# Nanobody mutations at the interface with a Frigoribacterium protein

The target is a regulator of ribonuclease activity B domain-containing protein from an unclassified Frigoribacterium.

Target sequence: MDTGLVVHLQRCAAQLVTRRELRDRFDLARTVTHSAGFPRRAAAERAAGELRSSGYDATVTRHGLLGADLRASREDALDDDRAVTFTREVFDVVQRAGGRYDGWSAEVVAEAQA

Starting nanobody, numbered sequentially along the chain: QVQLVESGGGLVQPGGSLRLSCAASGSTSSIVAIGWYRQAPGEQRESVASMINDGTAYYADSVKGRFTISRDNAKNTVALQMNSLKPEDTAVYYCHAVTLEHFEFTHYWGQGTQVTVSS

This is the structural model for those sequences.
């Protein structure tokens, strides 16, 4: 078990606990944005290319002298283990390219009023 | 960091009204939800009303129709209008905010304000 992946799956689970408390509609798609850092732009562009082929909108920007930041977005729901699935998917792409996965964020989507 | 300061608590007779206010300061642009919890002596803290960043409000069943949450984003304040108060509404009321920064939610609490409904 990759220790870094375990940490991010735990953070994903913690987000889901709070989102349940806020009555987030897990079944509704929203923009989920992932962030990662890379020591070199070329590595970030390789990860971005792979994520784009998996349906992500990926953007690479410079960080410092040689580094780069990656942001990758896709419309995703959060139910049925989807959040675990996309966390693992993006983590794996970033890790294989030699980057550091930072996590994901998304808006809280309102529960329909009863 | 977010700081929350409540005001407006006090003593009121049954059937009366109070308006609680909460001023938020600090990193308020990261707030995704803000609202009110209450805790009576010997009981667990319970959610009373909350509002998420799109303006959607949620209420505990025990206060629906009597309490109204509102938000003034220009002043970073949230208010709880409490009408038709009952003795069972007696509690310390806490402002609560949730932020999302660095891919984690963080919870912030005010110091609390006492509401007492007694004849």
């Amino acid at each position: 078990m990759d220790t870094g992946l375990v940490v991010h799956l735990q953070r994903c689970a913690a987000q889901l606990v709070t989102r349940r408390e806020l009555r987030d509609r897990f079944d509704l798609a929203r923009t989920v944005t992932h962030s990662a850092g890379f020591p070199r732009r070329a590595a970030a562009e390789r990860a971005a290319g792979e994520l784009r082929s998996s349906g992500y909108d990926a953007t690479v920007t410079r960080h410092g002298l040689l580094g780069a930041d990656l942001r990758a977005s896709r419309e995703d729901a959060l139910d049925d283990d989807r959040a675990v699935t996309f966390t693992r998917e993006v983590f794996d792409v970033v890790q294989r390219a030699g980057g550091r996965y930072d996590g994901w964020s998304a808006e809280v989507v309102a529960e329909a009023q009863a | 960091q977010v700081q929350l300061v409540e005001s407006g608590g006090g003593l009121v007779q049954p059937g009366g009204s109070l308006r609680l206010s909460c001023a938020a300061s600090g990193s308020t642009s990261s707030i995704v939800a803000i609202g009110w919890y209450r805790q009576a002596p010997g009981e667990q803290r319970e959610s009373v009303a909350s509002m998420i960043n799109d303006g959607t409000a949620y209420y505990a069943d025990s206060v629906k129709g009597r309490f109204t949450i509102s938000r003034d984003n220009a002043k970073n304040t949230v208010a709880l209008q409490m009408n038709s108060l009952k003795p069972e509404d007696t509690a310390v009321y806490y402002c609560h905010a949730v932020t999302l920064e660095h891919f984690e939610f963080t919870h912030y609490w005010g110091q609390g304000t006492q509401v007492t409904v007694s004849s």

All structures and outcomes described here are computed rather than measured, and real binding may differ.

## 1. Y58Q, F103L and F105W

Predicted binding is sharply reduced by Y58Q in CDR2 with F103L and F105W in CDR3. In the starting design, the baseline, Y58 lies against target R23 and E111, F103 against target S35 and D102–W104, and F105 against helical target residues Q15, T18 and R19. The variant cannot be placed reliably, so contacts do not reveal which aromatic replacement is responsible.

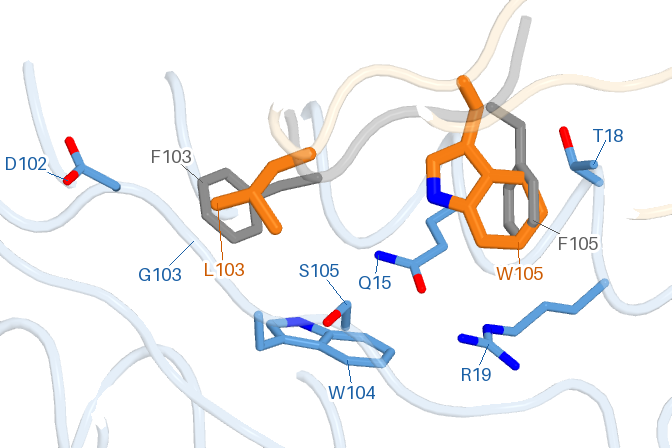
F103L and F105W near target Q15, T18, R19 and W104, with old side chains gray, new ones orange and target residues blue. In every panel, a dashed line is a polar contact in that particular model; the text counts only contacts that most of the models share.

## 2. Y58R, L100I and F103A

With Y58R, L100I and F103A, computed binding goes down, and the baseline stands. Binder R58 brings a positive charge beside target R23, probably a repulsive pairing. I100 meets target Q15 and S105 more fully than leucine did. A103 makes a backbone hydrogen bond with target W104 and touches R11, but gives up the ring's broad strand contact, another plausible cost.

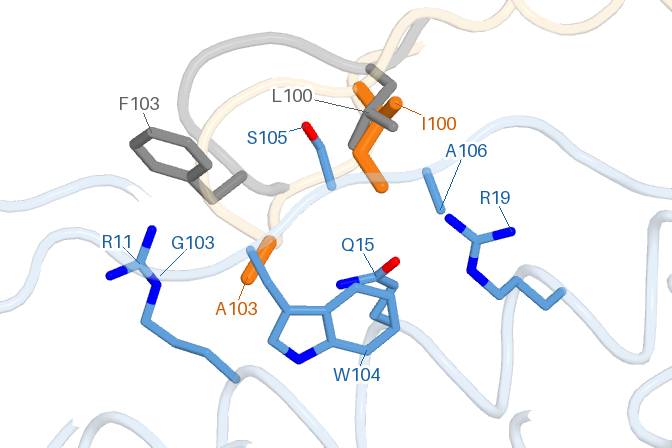
F103A and L100I with target R11, Q15, W104 and S105.

## 3. Y58F and H107K

The pair Y58F and H107K is favored by the calculation and becomes the baseline. Binder H107 in CDR3 only grazed target T18 and E21, whereas the longer, positively charged lysine forms a salt bridge with E21. F58 loses tyrosine's hydrogen bond to the target E111 backbone but rests against R23 and A110. The salt bridge is an attractive explanation, although neither mutation is tested alone.

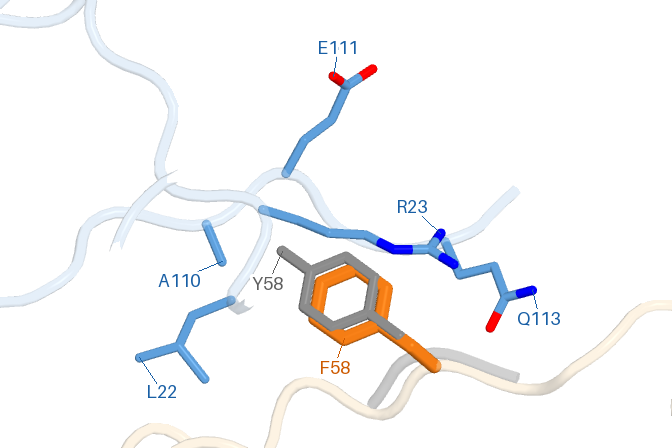
Y58F beside target R23, A110 and E111.

## 4. F58K and F103W

Computed binding falls steeply with F58K and F103W, and neither is kept. Binder K58 hydrogen-bonds to the target E111 backbone but, like arginine, puts positive charge near R23. W103 retains the backbone hydrogen bond to target Q15 and contact with D102–W104, yet loses S35. Repulsion, a poorer fit of the larger ring, or both may be responsible.

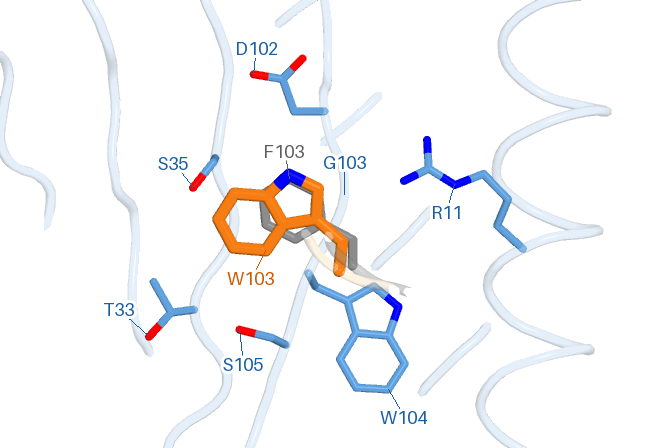
F103W with target S35, D102, G103 and W104.

## 5. A57P, F58L and F103T

The calculation strongly disfavors A57P, F58L and F103T, leaving the baseline in place. Proline, like alanine, only brushes target Q113, though it may constrain CDR2. Binder L58 still meets target R23 but exchanges A110 for Q113. T103 keeps the backbone bond to target Q15 while losing S35 and D102, suggesting that threonine is too small to cover this strand surface.

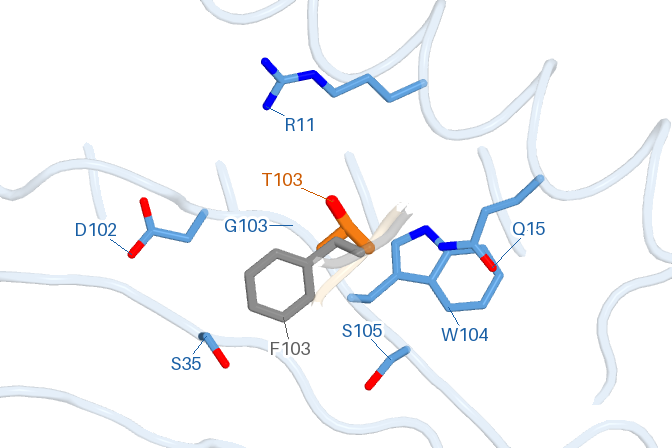
F103T with target Q15, S35 and D102–W104.

## 6. F58W, L100W and F105H

F58W, L100W and F105H greatly reduce predicted binding and are discarded. Two bulky tryptophans enter the binder, and a more polar ring replaces the phenylalanine lying along target Q15, T18 and R19. Crowding or lost hydrophobic contact is conceivable, but no dependable binding geometry emerges to distinguish them.

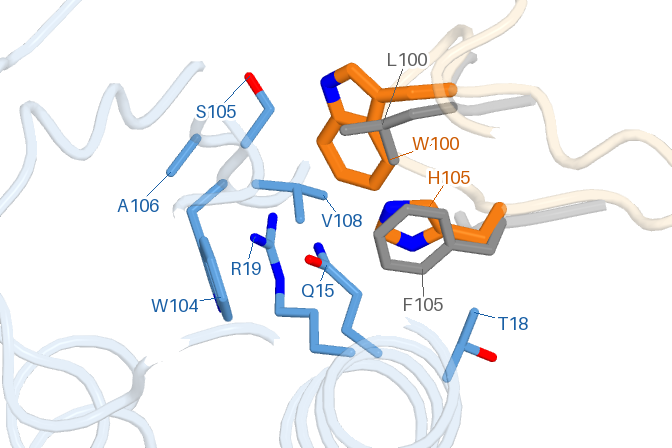
F105H and L100W, laid onto the earlier design's pose, near target Q15, T18, R19 and S105.

## 7. F58S and E104G

Combining F58S with E104G sends computed binding far down, so the baseline is retained. Binder S58 hydrogen-bonds to target R23 but no longer reaches A110. Glycine removes the salt bridge from binder E104 to target R11 and makes no lasting contact of its own. The new hydrogen bond seems insufficient to replace both a ring and a charge pair.

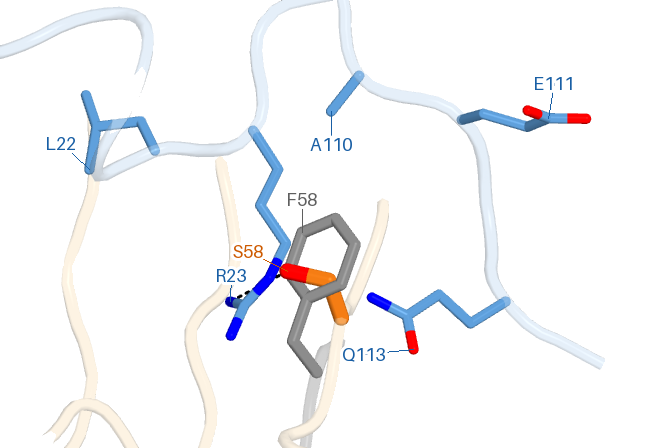
F58S near target R23 and A110.

## 8. A33T and L100Y

A33T in CDR1 together with L100Y is disfavored by the calculation and is not adopted. Binder T33 touches target L22, as alanine did. Y100 replaces a marginal leucine contact with hydrogen bonds to target Q15, R19 and the A106 backbone, and it also meets S105. These richer contacts do not explain the decline, though burying polar groups can cost more than their hydrogen bonds return.

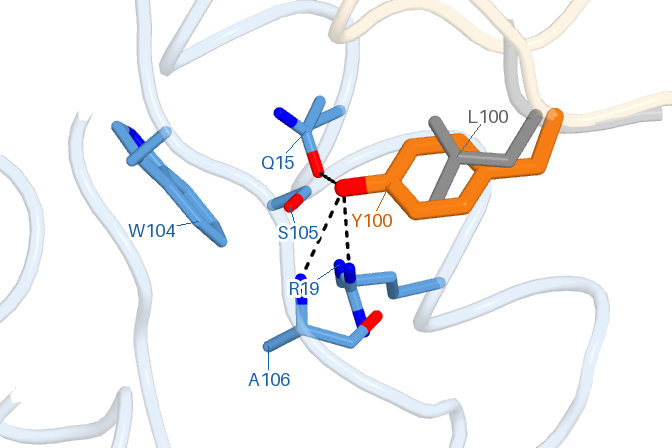
L100Y with target Q15, R19, S105 and A106.

## 9. A33S and I52L

Predicted binding is improved by A33S and I52L, and both enter the baseline. In CDR2, binder I52 was touching target A110, and the differently branched leucine reaches V108 as well. S33 has less contact with target L22 than alanine had. A closer fit of leucine against the nonpolar loop residues is the likelier explanation.

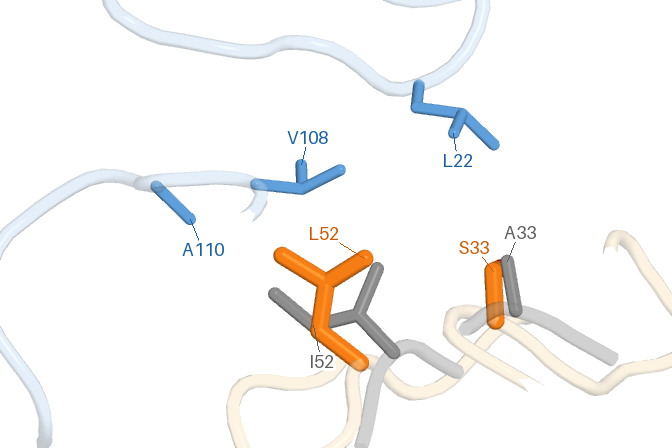
I52L and A33S with target L22, V108 and A110.

## 10. E104Y and F105N

With E104Y and F105N, predicted binding is heavily reduced, and the baseline holds. Tyrosine removes the binder's negative charge opposite target R11, while asparagine removes the ring contacting target Q15, T18, R19 and V108. The resulting complex is too uncertain to interpret, but both mutations take away chemistry that complements the target helix.

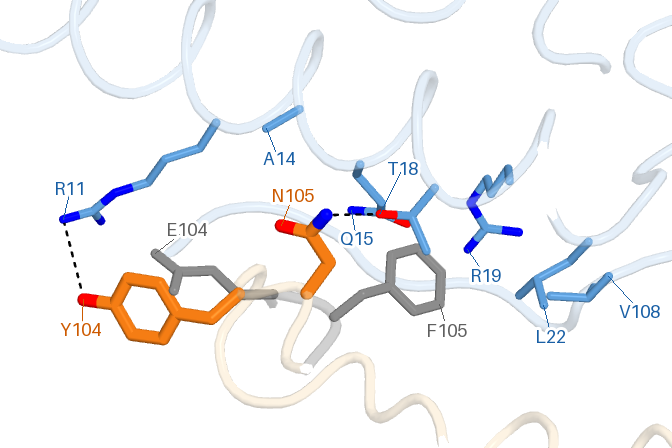
F105N and E104Y near target R11, Q15, T18 and R19.

## 11. D54S, L100F and H102N

Computed binding goes up with D54S, L100F and H102N, making this design the baseline. Binder F100 settles against target Q15 and S105, where leucine had only glancing contacts nearby. N102 gains a backbone hydrogen bond to target R11, while binder position 54 has no persistent contact before or after. Elsewhere, binder T56 gains target A112 and binder F105 loses V108. The new ring plausibly fills space between helix and strand, but its contribution is not isolated.

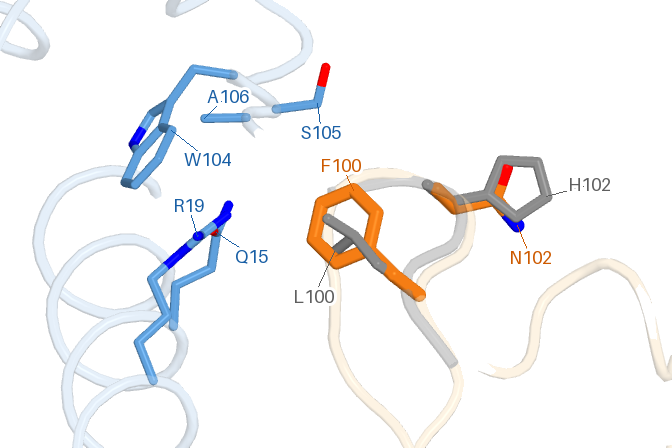
L100F and H102N near target Q15, R19 and S105.

## 12. F100L, F103Y and F105I

F100L, F103Y and F105I are strongly disfavored by the calculation, and none is carried forward. Binder L100 keeps target Q15 but loses S105, and I105 exchanges target R19 for A14. Y103 leaves target S35 and D102 for H8, R11 and C12, hydrogen-bonding to target T87, Y101 and W104. Binder N102 also loses its bond to R11. CDR3 appears to shift, with new polar contacts that fail to compensate.

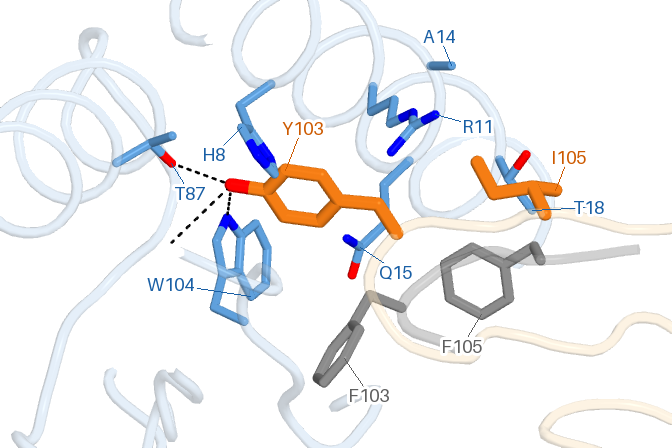
F103Y and F105I with target H8, R11, A14, T87 and W104.

## 13. A57T and K107R

Predicted binding is essentially unchanged by A57T and K107R, and the baseline is kept. Binder position 57 remains peripheral, just reaching target A112. R107 preserves the salt bridge to target E21, suggesting that either long, positive side chain serves here.

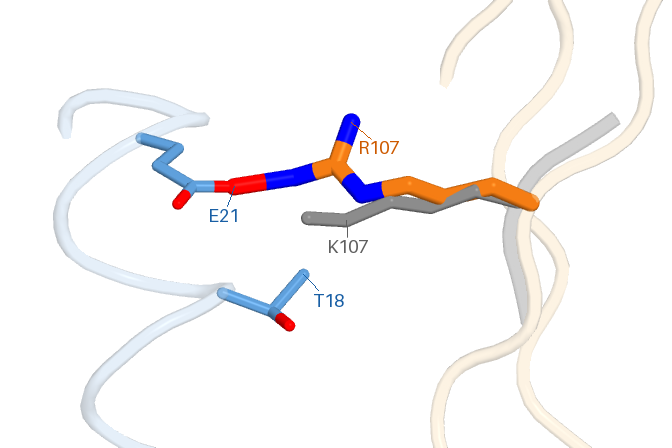
K107R with target T18 and E21.

## 14. F58P and F100L

F58P and F100L lower computed binding and are not retained. In the baseline, binder F58 spans target R23, A110, E111 and Q113, of which proline keeps only R23. L100 returns to faint contact with target R19, S105 and A106. Binder K64 gains a hydrogen bond to target Q113, apparently too little to offset the two missing rings.

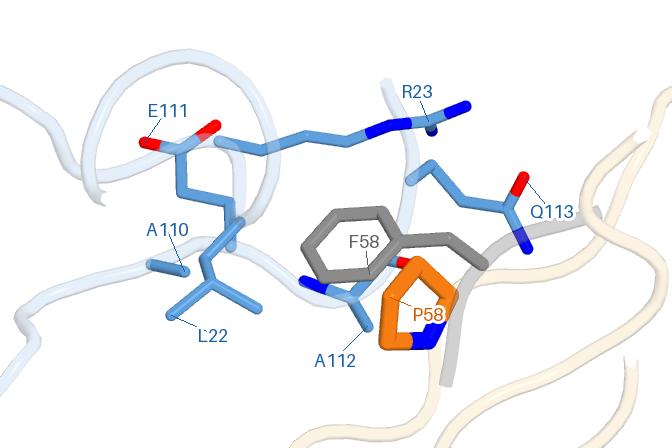
F58P with target R23, A110, E111 and Q113.

## 15. S33A, A57T and N102H

S33A, A57T and N102H leave predicted binding about level, so the baseline stays. Binder positions 33 and 57 remain at the fringe of target L22 and of A112 and Q113, respectively. H102 keeps the backbone hydrogen bond to target R11, which therefore does not require asparagine. These tolerated reversions point indirectly to I52L and L100F in the earlier gains, although D54S remains untested alone.

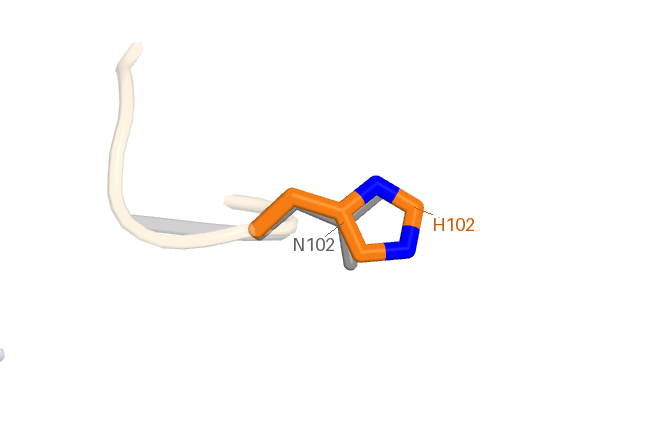
N102H, with no target residue close enough to be drawn.

## 16. F58I and F100E

Under F58I and F100E, predicted binding is reduced, and the baseline remains. Binder I58 touches only target R23, losing the loop contacts of the flat ring. E100 loses target Q15, only skims S105 and A106, and forms no salt bridge. The hydrogen bond from binder K64 to target Q113 reappears, but again seems not to repay the lost aromatic surface.

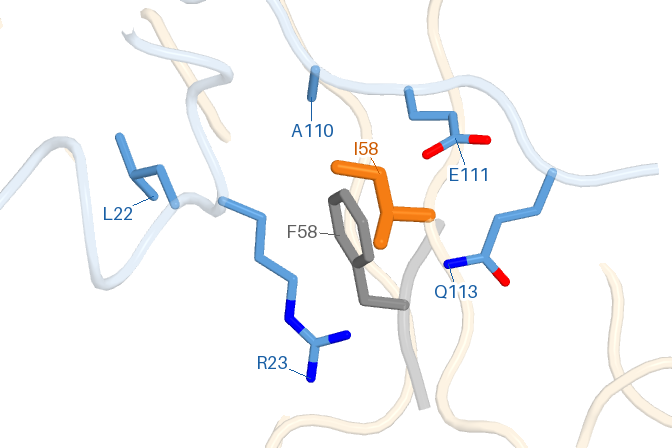
F58I with target R23, A110, E111 and Q113.

## The resulting nanobody and the target's preferences

Design 11 is the best overall, carrying A33S, I52L, D54S, Y58F, L100F, H102N and H107K. Its predicted binding is greatly improved over the start, and its interface is modelled with confidence.

Final sequence: QVQLVESGGGLVQPGGSLRLSCAASGSTSSIVSIGWYRQAPGEQRESVASMLNSGTAFYADSVKGRFTISRDNAKNTVALQMNSLKPEDTAVYYCHAVTFENFEFTKYWGQGTQVTVSS

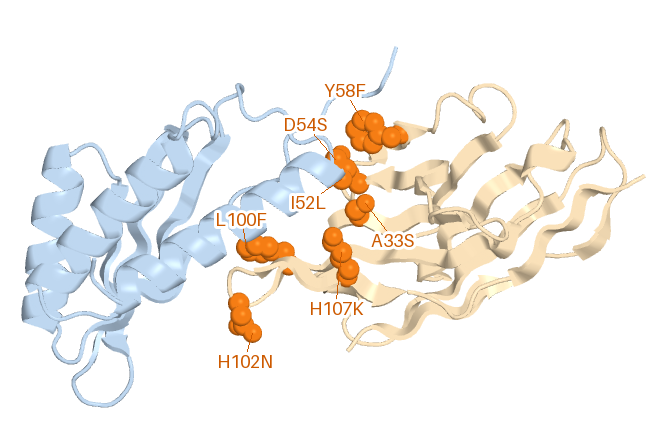
The final complex, with the target pale blue, the binder pale orange and side chains that differ from the start as orange spheres.

The predictions favor an aromatic CDR3 flanked by complementary charges. Binder F103 covers target S35 and D102–W104, F105 lies along target Q15, T18 and R19, and F100 meets target Q15 and S105. A negative side chain at binder 104 pairs with target R11, and lysine or arginine at binder 107 pairs with target E21. Nonpolar L52 and V98 meet target L22, with L52 also reaching V108, while F58 spans target R23 and the C-terminal loop. Binder positions 33, 57 and 102 tolerate some variation.

The calculation disfavors every design that replaces F103, F105 or E104, whether with smaller, larger or more polar residues. It also argues against positive charge or loss of the ring at binder 58, and against trading well-fitted phenylalanines for extra hydrogen bonds. Because mutations are always tested in combination, these preferences are inferred from recurring patterns.